# Mutating a minibinder against an adenine-specific DNA methylase

The target is an adenine-specific DNA methylase from Methanococcus maripaludis.

Target sequence: MKIVRKFAPTSKNTFSIGPVKKLIKRYQNHQLVSIDPFANTSKLAKITNDLDPEMPTDYHLDALDFLKRFEANSVDLVLYDPPFTPRQVADCYKKFDRTVNKETTQISYWWNQKRELSRIVKPGGIVIGCGYNSNGCGKKYGFSLKEILLVAHGSNHNDTIVTVDQKVQSKIYELVNYDINSIKSV

Starting binder sequence: QEEADLLIYLMKQRLKQFVEEYEEYEEFREDGGHGSEEDFEELVEDFVDNMKELLEAYIEAEKQ

Backbone model:
């Protein structure tokens, strides 16, 4: 795993921050199937979604419904910048006249999406995530953290944390899970 | 070495974030938010799994 820290000013759109955009370009090319379920105004991915109907995205679906439209092992790259907290999730749903139910609690919100990411992302495919923490997509869903980029914005500001997760191939995934399961079961 | 120092920094930040997540979960639940015991268990599992992954990376970085 590679970890680096860079300095840059903040931005309303995380993926437009200079070091972050440079990171994304290392994984992009024009032949890839790329998606962004929380695109806002970003046009970096080929297929874009945002729940806000005023955004210039291809779709205006709930993010989970958007992810479910893709077949298993069909996506090369995901740009993933969801709401950061359960309160932000609840506020987002209230704004667009939706409710959280027993199947999609505020905390299960990311879990359901990460499970769909595991299904749709090709082996060797990439998720570039931005979030509150360094969890990434999770080893239990077949992902391995490849890179972490920390973007410092100056004193008294938390770093923006960007994770690069790679969907492991079957043989590699089985070896990694064996080691992790042995550690956990004790 | 620089990677090892960044991993220590990140583990410290993750611990701070977990404390904030726990406090926010408790506050949100007291305000009538949609949370469950399973949701809390997921917060703890996510924290433990991430810390293990960062610690493994730190140990590997120190070998160099």
């Amino acid at each position: 795993m590679k970890i680096v820290r860079k300095f840059a000013p903040t931005s309303k759109n995380t993926f437009s921050i200079g070091p972050v955009k440079k990171l994304i370009k290392r994984y992009q090319n024009h032949q890839l199937v790329s998606i962004d379920p929380f695109a806002n105004t970003s046009k970096l991915a080929k297929i874009t979604n945002d729940l806000d109907p005023e955004m210039p995205t291809d779709y205006h679906l709930d993010a989970l419904d958007f992810l479910k439209r893709f077949e298993a092992n069909s996506v090369d790259l995901v740009l993933y910048d969801p709401p950061f907290t359960p309160r932000q999730v609840a506020d987002c749903y209230k704004k667009f006249d939706r409710t959280v139910n027993k199947e999609t609690t505020q905390i299960s919100y990311w879990w359901n999406q990460k499970r769909e990411l595991s299904r749709i992302v090709k082996p060797g495919g990439i998720v570039i995530g931005c979030g509150y923490n360094s969890n990434g997509c999770g080893k239990k869903y077949g992902f391995s953290l490849k890179e972490i980029l920390l973007v410092a914005h100056g004193s008294n500001h938390n770093d923006t944390i960007v994770t690069v997760d790679q969907k492991v191939q079957s043989k590699i995934y089985e070896l990694v899970n064996y080691d992790i399961n042995s550690i956990k079961s004790v | 070495q620089e990677e090892a120092d960044l991993l220590i920094y990140l583990m410290k930040q993750r611990l701070k974030q977990f404390v904030e997540e726990y406090e926010e979960y408790e506050e949100f639940r007291e305000d009538g938010g949609h949370g469950s015991e399973e949701d809390f268990e997921e917060l703890v599992e996510d924290f433990v799994d991430n810390m293990k992954e960062l610690l493994e990376a730190y140990i590997e970085a120190e070998k160099q």

All structures and binding outcomes here are computed predictions, not measurements.

## 1. What does E3W do?

Predicted affinity falls, so the starting design remains the incumbent, the best design so far. Binder E3, early in helix 1, rests against target I3, and tryptophan finds no additional partner. Elsewhere, binder L10 loses target S134, and binder E21 loses its hydrogen bond to target N133. The bulky ring may shift how the helix sits.

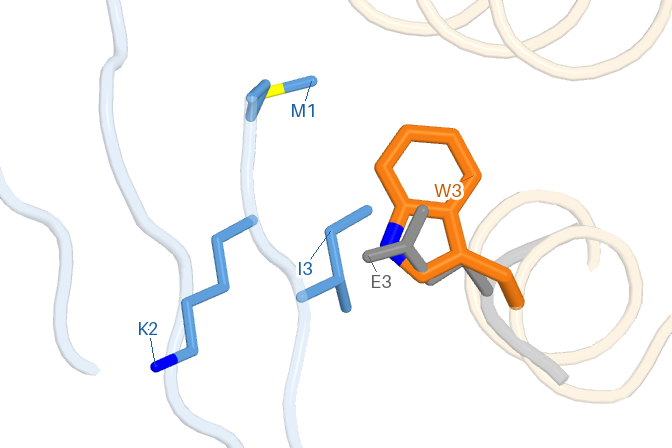
E3W is shown near target M1, K2 and I3, with the old side chain gray, the new one orange and target residues blue. Dashes in these pictures mark polar contacts in a single prediction; the text follows the consensus of the predictions, so the two can differ.

## 2. How does E20L/E53V/L54F fare?

Expected affinity is about the same, and the incumbent stays. In binder helix 1, L20 cannot make glutamate's hydrogen bond to target Y132. In helix 2, V53 trades target L145 for M1, while F54 lies more fully against target M1, S134 and I148. These nonpolar gains may offset the losses along helix 1.

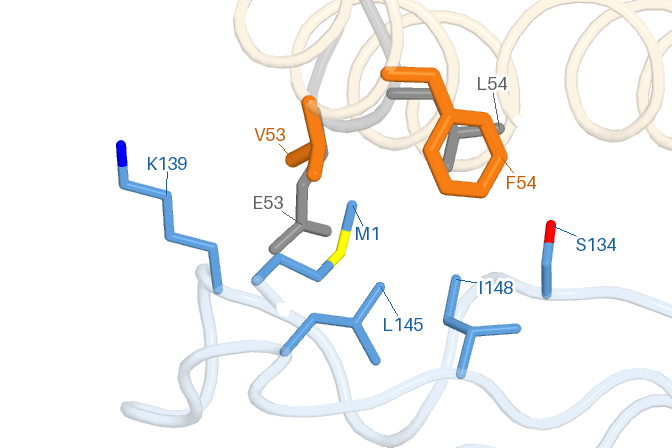
L54F and E53V appear with target M1, S134, L145 and I148.

## 3. What follows from L7K?

The mutation is computed to be unfavorable and is dropped. Binder L7 in helix 1 makes a hydrophobic contact with target I3. The lysine variant cannot be placed reliably on the target, so its contacts are unknown, but a charge beside isoleucine is plausibly costly.

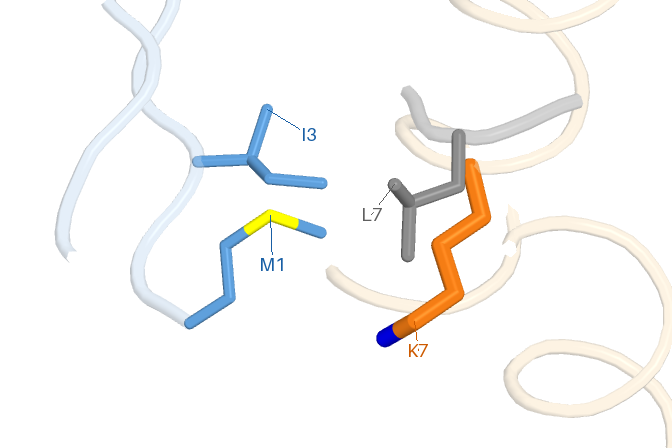
L7K is drawn beside target M1 and I3.

## 4. What is the effect of L6F?

It is expected to reduce affinity, so leucine stays. Binder L6 in helix 1 nestles against target I3, V4 and R5. With phenylalanine, the modelled binding arrangement is uncertain; a large, rigid ring may fit poorly against this strand.

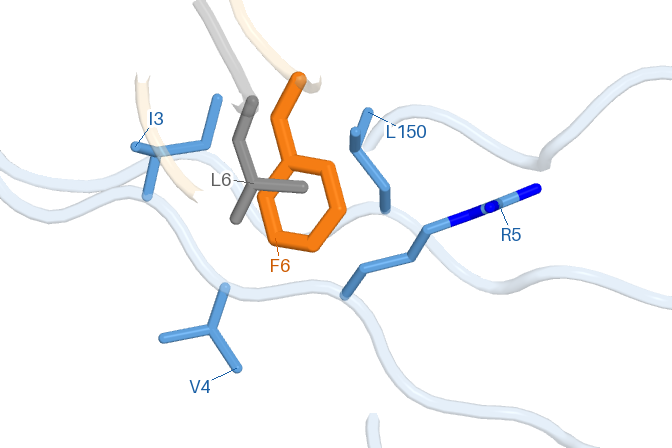
L6F is shown with target I3, V4, R5 and L150.

## 5. How does L7K/F28L compare with the incumbent?

Predicted affinity falls, and the pair is set aside. Binder K7 still reaches target I3 here. Farther along helix 1, F28 only grazes target Q106, whereas L28 settles against target P86. Since L7K is unfavorable alone, lysine is a likely cause, though this comparison does not isolate either mutation.

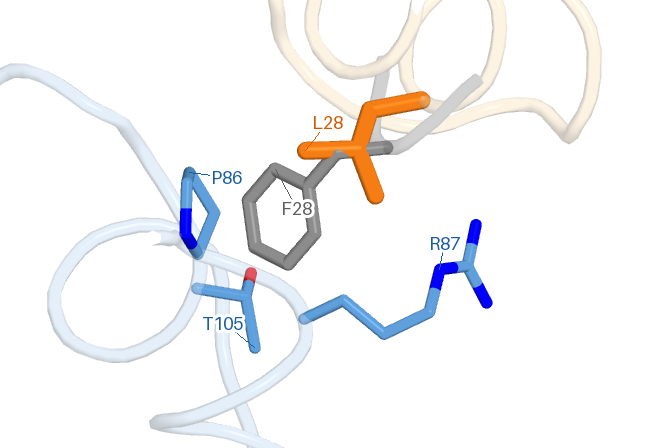
F28L appears near target P86, R87 and T105, with the old binder overlaid on the new pose.

## 6. What happens with Y25W/H34N?

Computed affinity hardly moves, and neither mutation is kept. Binder Y25 in helix 1 leans on target I107, which the larger W25 only brushes. In the binder's loop, H34 skims target T105 and Q106, and N34 is similarly loose near target N101, K102 and T105. Neither replacement finds a firm contact.

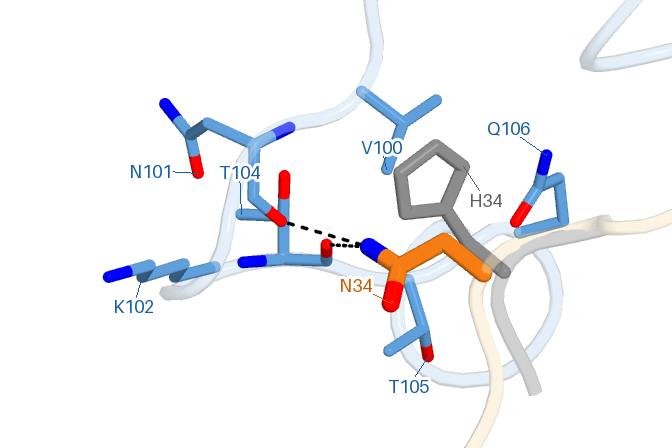
H34N is pictured with target N101, K102, T105 and Q106.

## 7. What does E27Q/D46N/E53I change?

The variant is computed to be roughly neutral, leaving the incumbent in place. Binder position 27 in helix 1 has no lasting partner either way. In helix 2, N46 still touches target W111 but gives up aspartate's hydrogen bond to it and salt bridge with target K140, while I53 loosens contact with target L145. A new hydrogen bond from binder E42 to target Y141 may compensate, or the lost bonds may matter little.

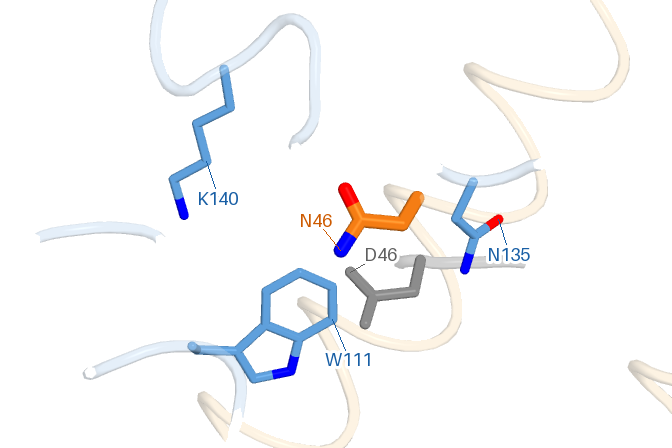
D46N is shown among target W111, N135 and K140.

## 8. How does Y9F affect predicted affinity?

Predicted affinity is essentially unchanged, and tyrosine stays. Binder Y9 in helix 1 contacts target L150 and D159; phenylalanine, lacking the hydroxyl, retains only L150. This suggests that the ring is sufficient in this design.

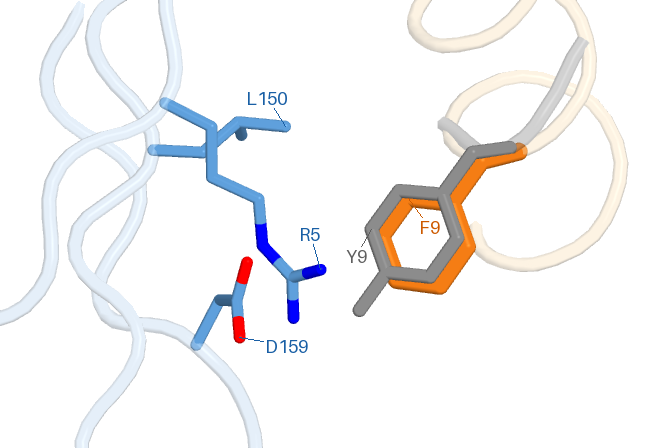
Y9F appears beside target R5, L150 and D159.

## 9. What comes of E3D?

No appreciable change in affinity is expected, so the incumbent stands. The shorter acid in helix 1 still meets target I3, and the backbone of binder D46 gains a hydrogen bond to target N135. Position 3 seems to accommodate either acid more readily than tryptophan.

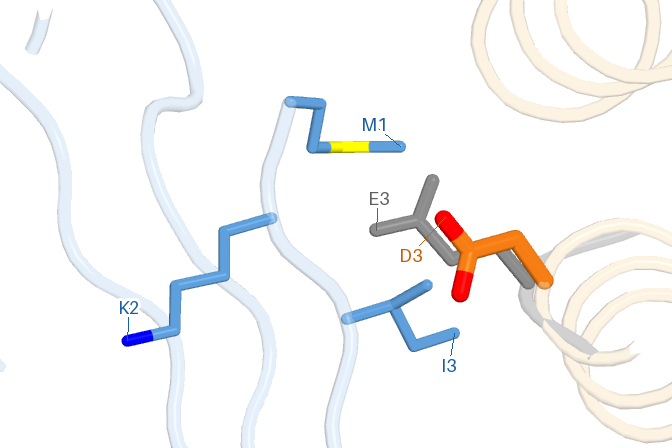
E3D is drawn with target M1, K2 and I3.

## 10. How does L7F/E27L/E42V perform?

Predicted affinity falls sharply, and the variant is discarded. In the incumbent's helix 1, L7 touches target I3 and E27 has no stable partner. Binder E42 in helix 2 lies against target W111 and pairs with target K140, a salt bridge valine cannot form. Losing that bridge or crowding I3 could be responsible, but no dependable model of the complex emerges to separate the causes.

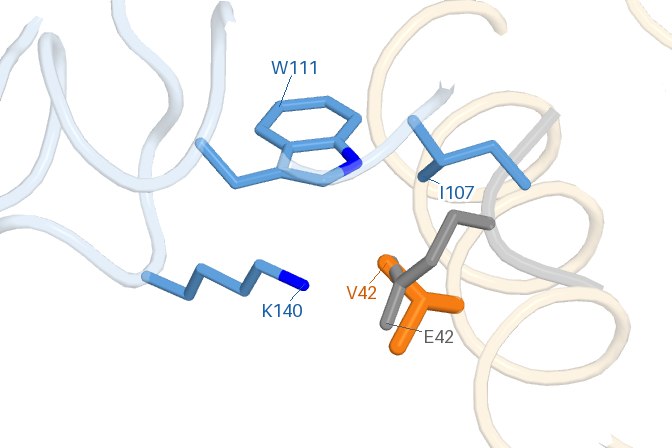
E42V is shown near target I107, W111 and K140.

## 11. What does L6T/E53D do?

Modelled affinity stays about level, and the pair is not adopted. In binder helix 1, the smaller T6 keeps target I3 and exchanges V4 and R5 for L150. In helix 2, D53 leaves target L145 for a salt bridge with target K139. The gains and losses may balance, so threonine is not necessarily neutral alone.

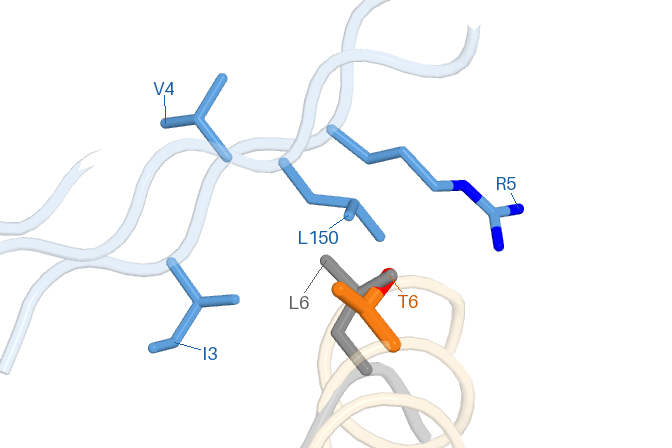
L6T appears with target I3, V4, R5 and L150.

## 12. What does F28L do on its own?

It is computed to be favorable, and this variant becomes the incumbent. Binder position 28 in helix 1 exchanges a glancing contact with target Q106 for packing against target P86. Leucine's flexible, branched side chain probably fits the nonpolar proline ring better than phenylalanine does. The result also points to L7K as the liability in variant 5.

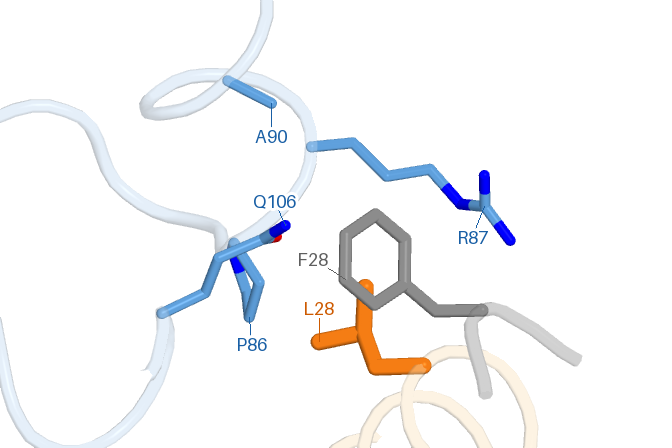
F28L is pictured with target P86, R87, A90 and Q106.

## 13. What is the effect of D39P?

This mutation is expected to reduce affinity, so the incumbent keeps F28L alone. Binder D39, in the loop, lightly touches target I107, S108 and W111; proline skims only the last two. Farther away, binder L10 and N50 lose packing with target S134, although binder L43 gains target W111. Proline's constrained backbone may reposition the helices in this design; the local contacts explain little.

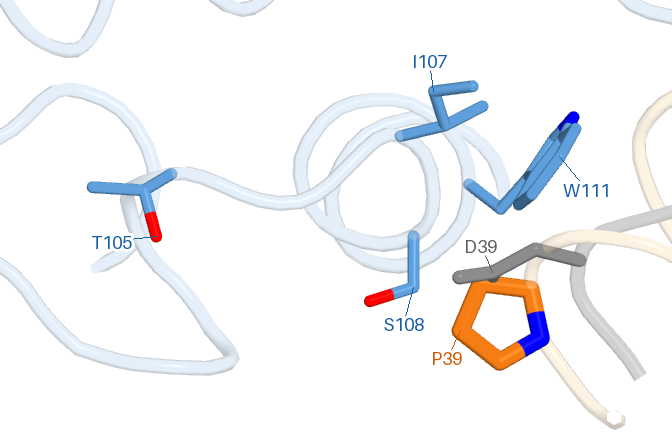
D39P is shown beside target I107, S108 and W111.

## 14. How does L10V/R14D fare?

Predicted affinity rises, and both helix 1 mutations join F28L in the incumbent. Binder V10 keeps target I3 and contacts L150 in place of S134 and I148. Binder D14 stays against target N133, replacing arginine's hydrogen bond to target N135 with bonds to the side chain and backbone of target S134.

Nearby, binder Q13 gains hydrogen bonds to the backbone of target Y132 and D159, while binder Q17 loses its bond to Y132. Shorter side chains may let the helix settle against these loops, though neither mutation can be credited separately.

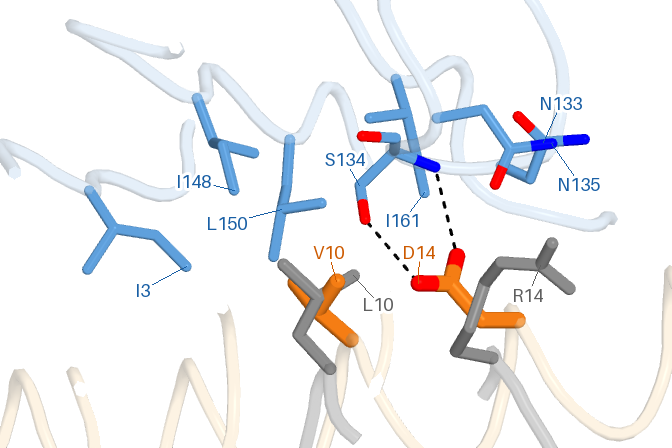
L10V and R14D appear with target I3, N133, S134, N135, I148 and L150.

## 15. What happens with E20R/D46S?

Expected affinity is much the same, and the incumbent holds. Binder E20 in helix 1 now lacks a consistent partner, and arginine only brushes target T85 and N158. In helix 2, S46 touches target W111 but loses the hydrogen bond to it and the salt bridge to target K140, which binder E45 picks up. As with D46N, the charge at position 46 appears dispensable.

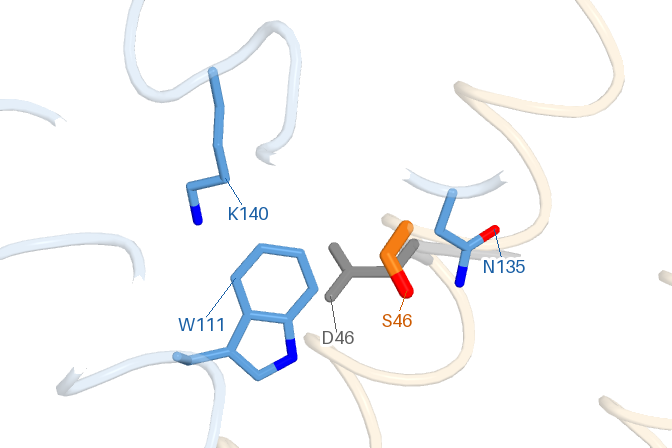
D46S is drawn near target W111, N135 and K140.

## 16. What follows from N50F/E53L?

The pair is computed to be strongly unfavorable and is rejected. Binder N50 in helix 2 hydrogen-bonds to target S134 and N135. Phenylalanine lies against target N135 and L145 but cannot supply those bonds, while binder L53 makes fuller contact with L145. Binder Y9 and V10 also lose target R5 and I3, respectively. Other replacements at position 53 occur in neutral variants, so suspicion falls on the bulky ring at a polar site.

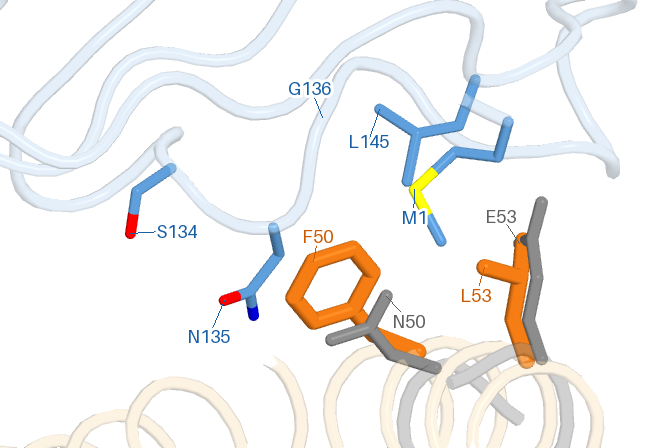
N50F and E53L are shown with target M1, S134, N135 and L145.

## 17. How does L6E/E21D compare with the incumbent?

Predicted affinity falls steeply, and neither helix 1 mutation is retained. Binder E6 forms a salt bridge with target R5 but loses V4 and puts a charge against target I3. Binder E21 grazes target F84, P86 and N133, whereas D21 reaches only N133. Hydrogen bonds from binder Y9 to target R5 and from binder Q13 to target Y132 disappear. The new ion pair may not repay these losses and the cost of shielding a charge from water.

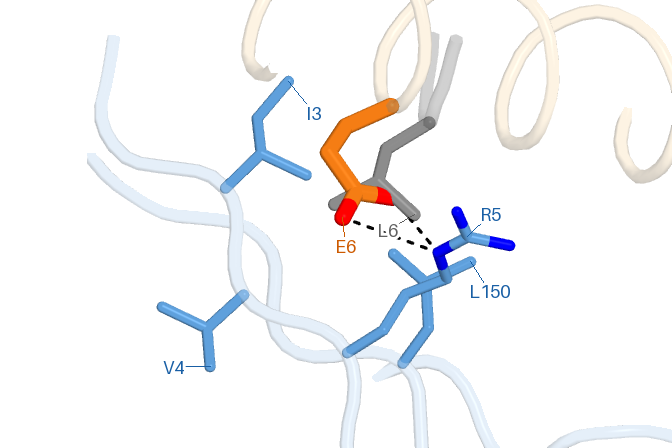
L6E appears beside target I3, V4, R5 and L150.

## 18. What does Q17A/G33E/D39P do?

The combination is expected to enhance affinity and becomes the incumbent. Binder A17 in helix 1 preserves glutamine's contact with target Y132. In the loop, where G33 has no regular partner, E33 forms salt bridges with target R87 and K94. Binder P39 only skims target I107, whereas D39 rests against both I107 and W111. Binder E20 and E24 gain hydrogen bonds to target N158 and T85, respectively.

An acid meeting two basic residues is an appealing explanation, but G33E is never tested alone. D39P, unfavorable in an earlier incumbent, may be outweighed here or may suit the altered loop.

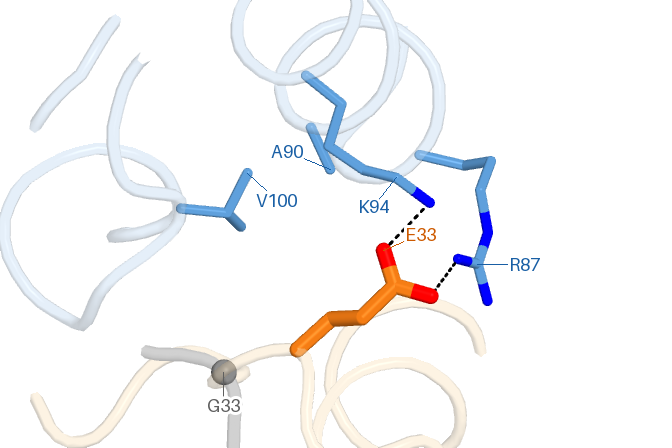
G33E is shown with target R87, A90, K94 and V100, with the old binder superimposed on the new pose.

## The resulting design

The best design overall is variant 18, carrying L10V/R14D/Q17A/F28L/G33E/D39P. It is computed to be far more favorable than the start, and its interface is predicted with confidence.

Final binder sequence: QEEADLLIYVMKQDLKAFVEEYEEYEELREDGEHGSEEPFEELVEDFVDNMKELLEAYIEAEKQ

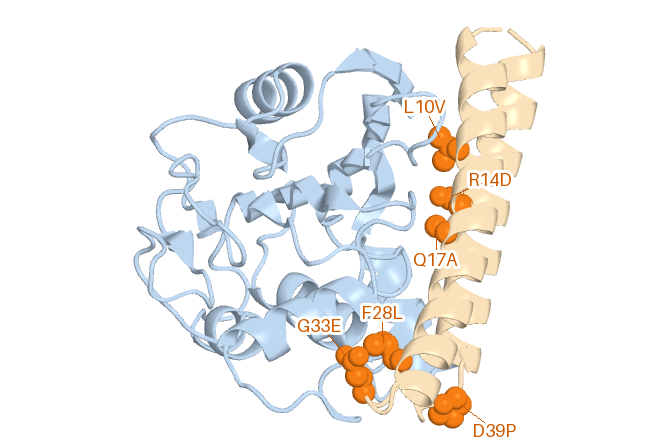
The whole final complex shows the target in pale blue and the binder in pale orange, with side chains that differ from the start as orange spheres.

## What does this target want from a binder?

Against the target strands bearing I3, V4, I148 and L150, the predictions favor moderately sized nonpolar side chains: binder L6, L7 and V10, alongside an aromatic ring at position 9. The target loop from Y132 to N135 appears to want compact hydrogen-bonding partners, supplied by binder Q13, D14 and N50. V10 and D14 are supported only as a pair.

Around target P86, the predictions favor leucine at binder position 28, the one gain isolated to a single mutation. The favored design also places acids at binder positions 31 and 33 by target R87, with E33 reaching target K94 as well. Binder Y25, F40 and L43 offer nonpolar surface to target I107, and binder E42 and D46 pair with target K140, though D46 seems replaceable.

The predictions argue against large rings at binder positions 3 and 6 and lysine at 7. Less directly, combined mutations warn against an acid at 6, phenylalanine at 7 or 50, and valine at 42. Proline at 39 is computed to be unfavorable alone and is supported only together with Q17A/G33E.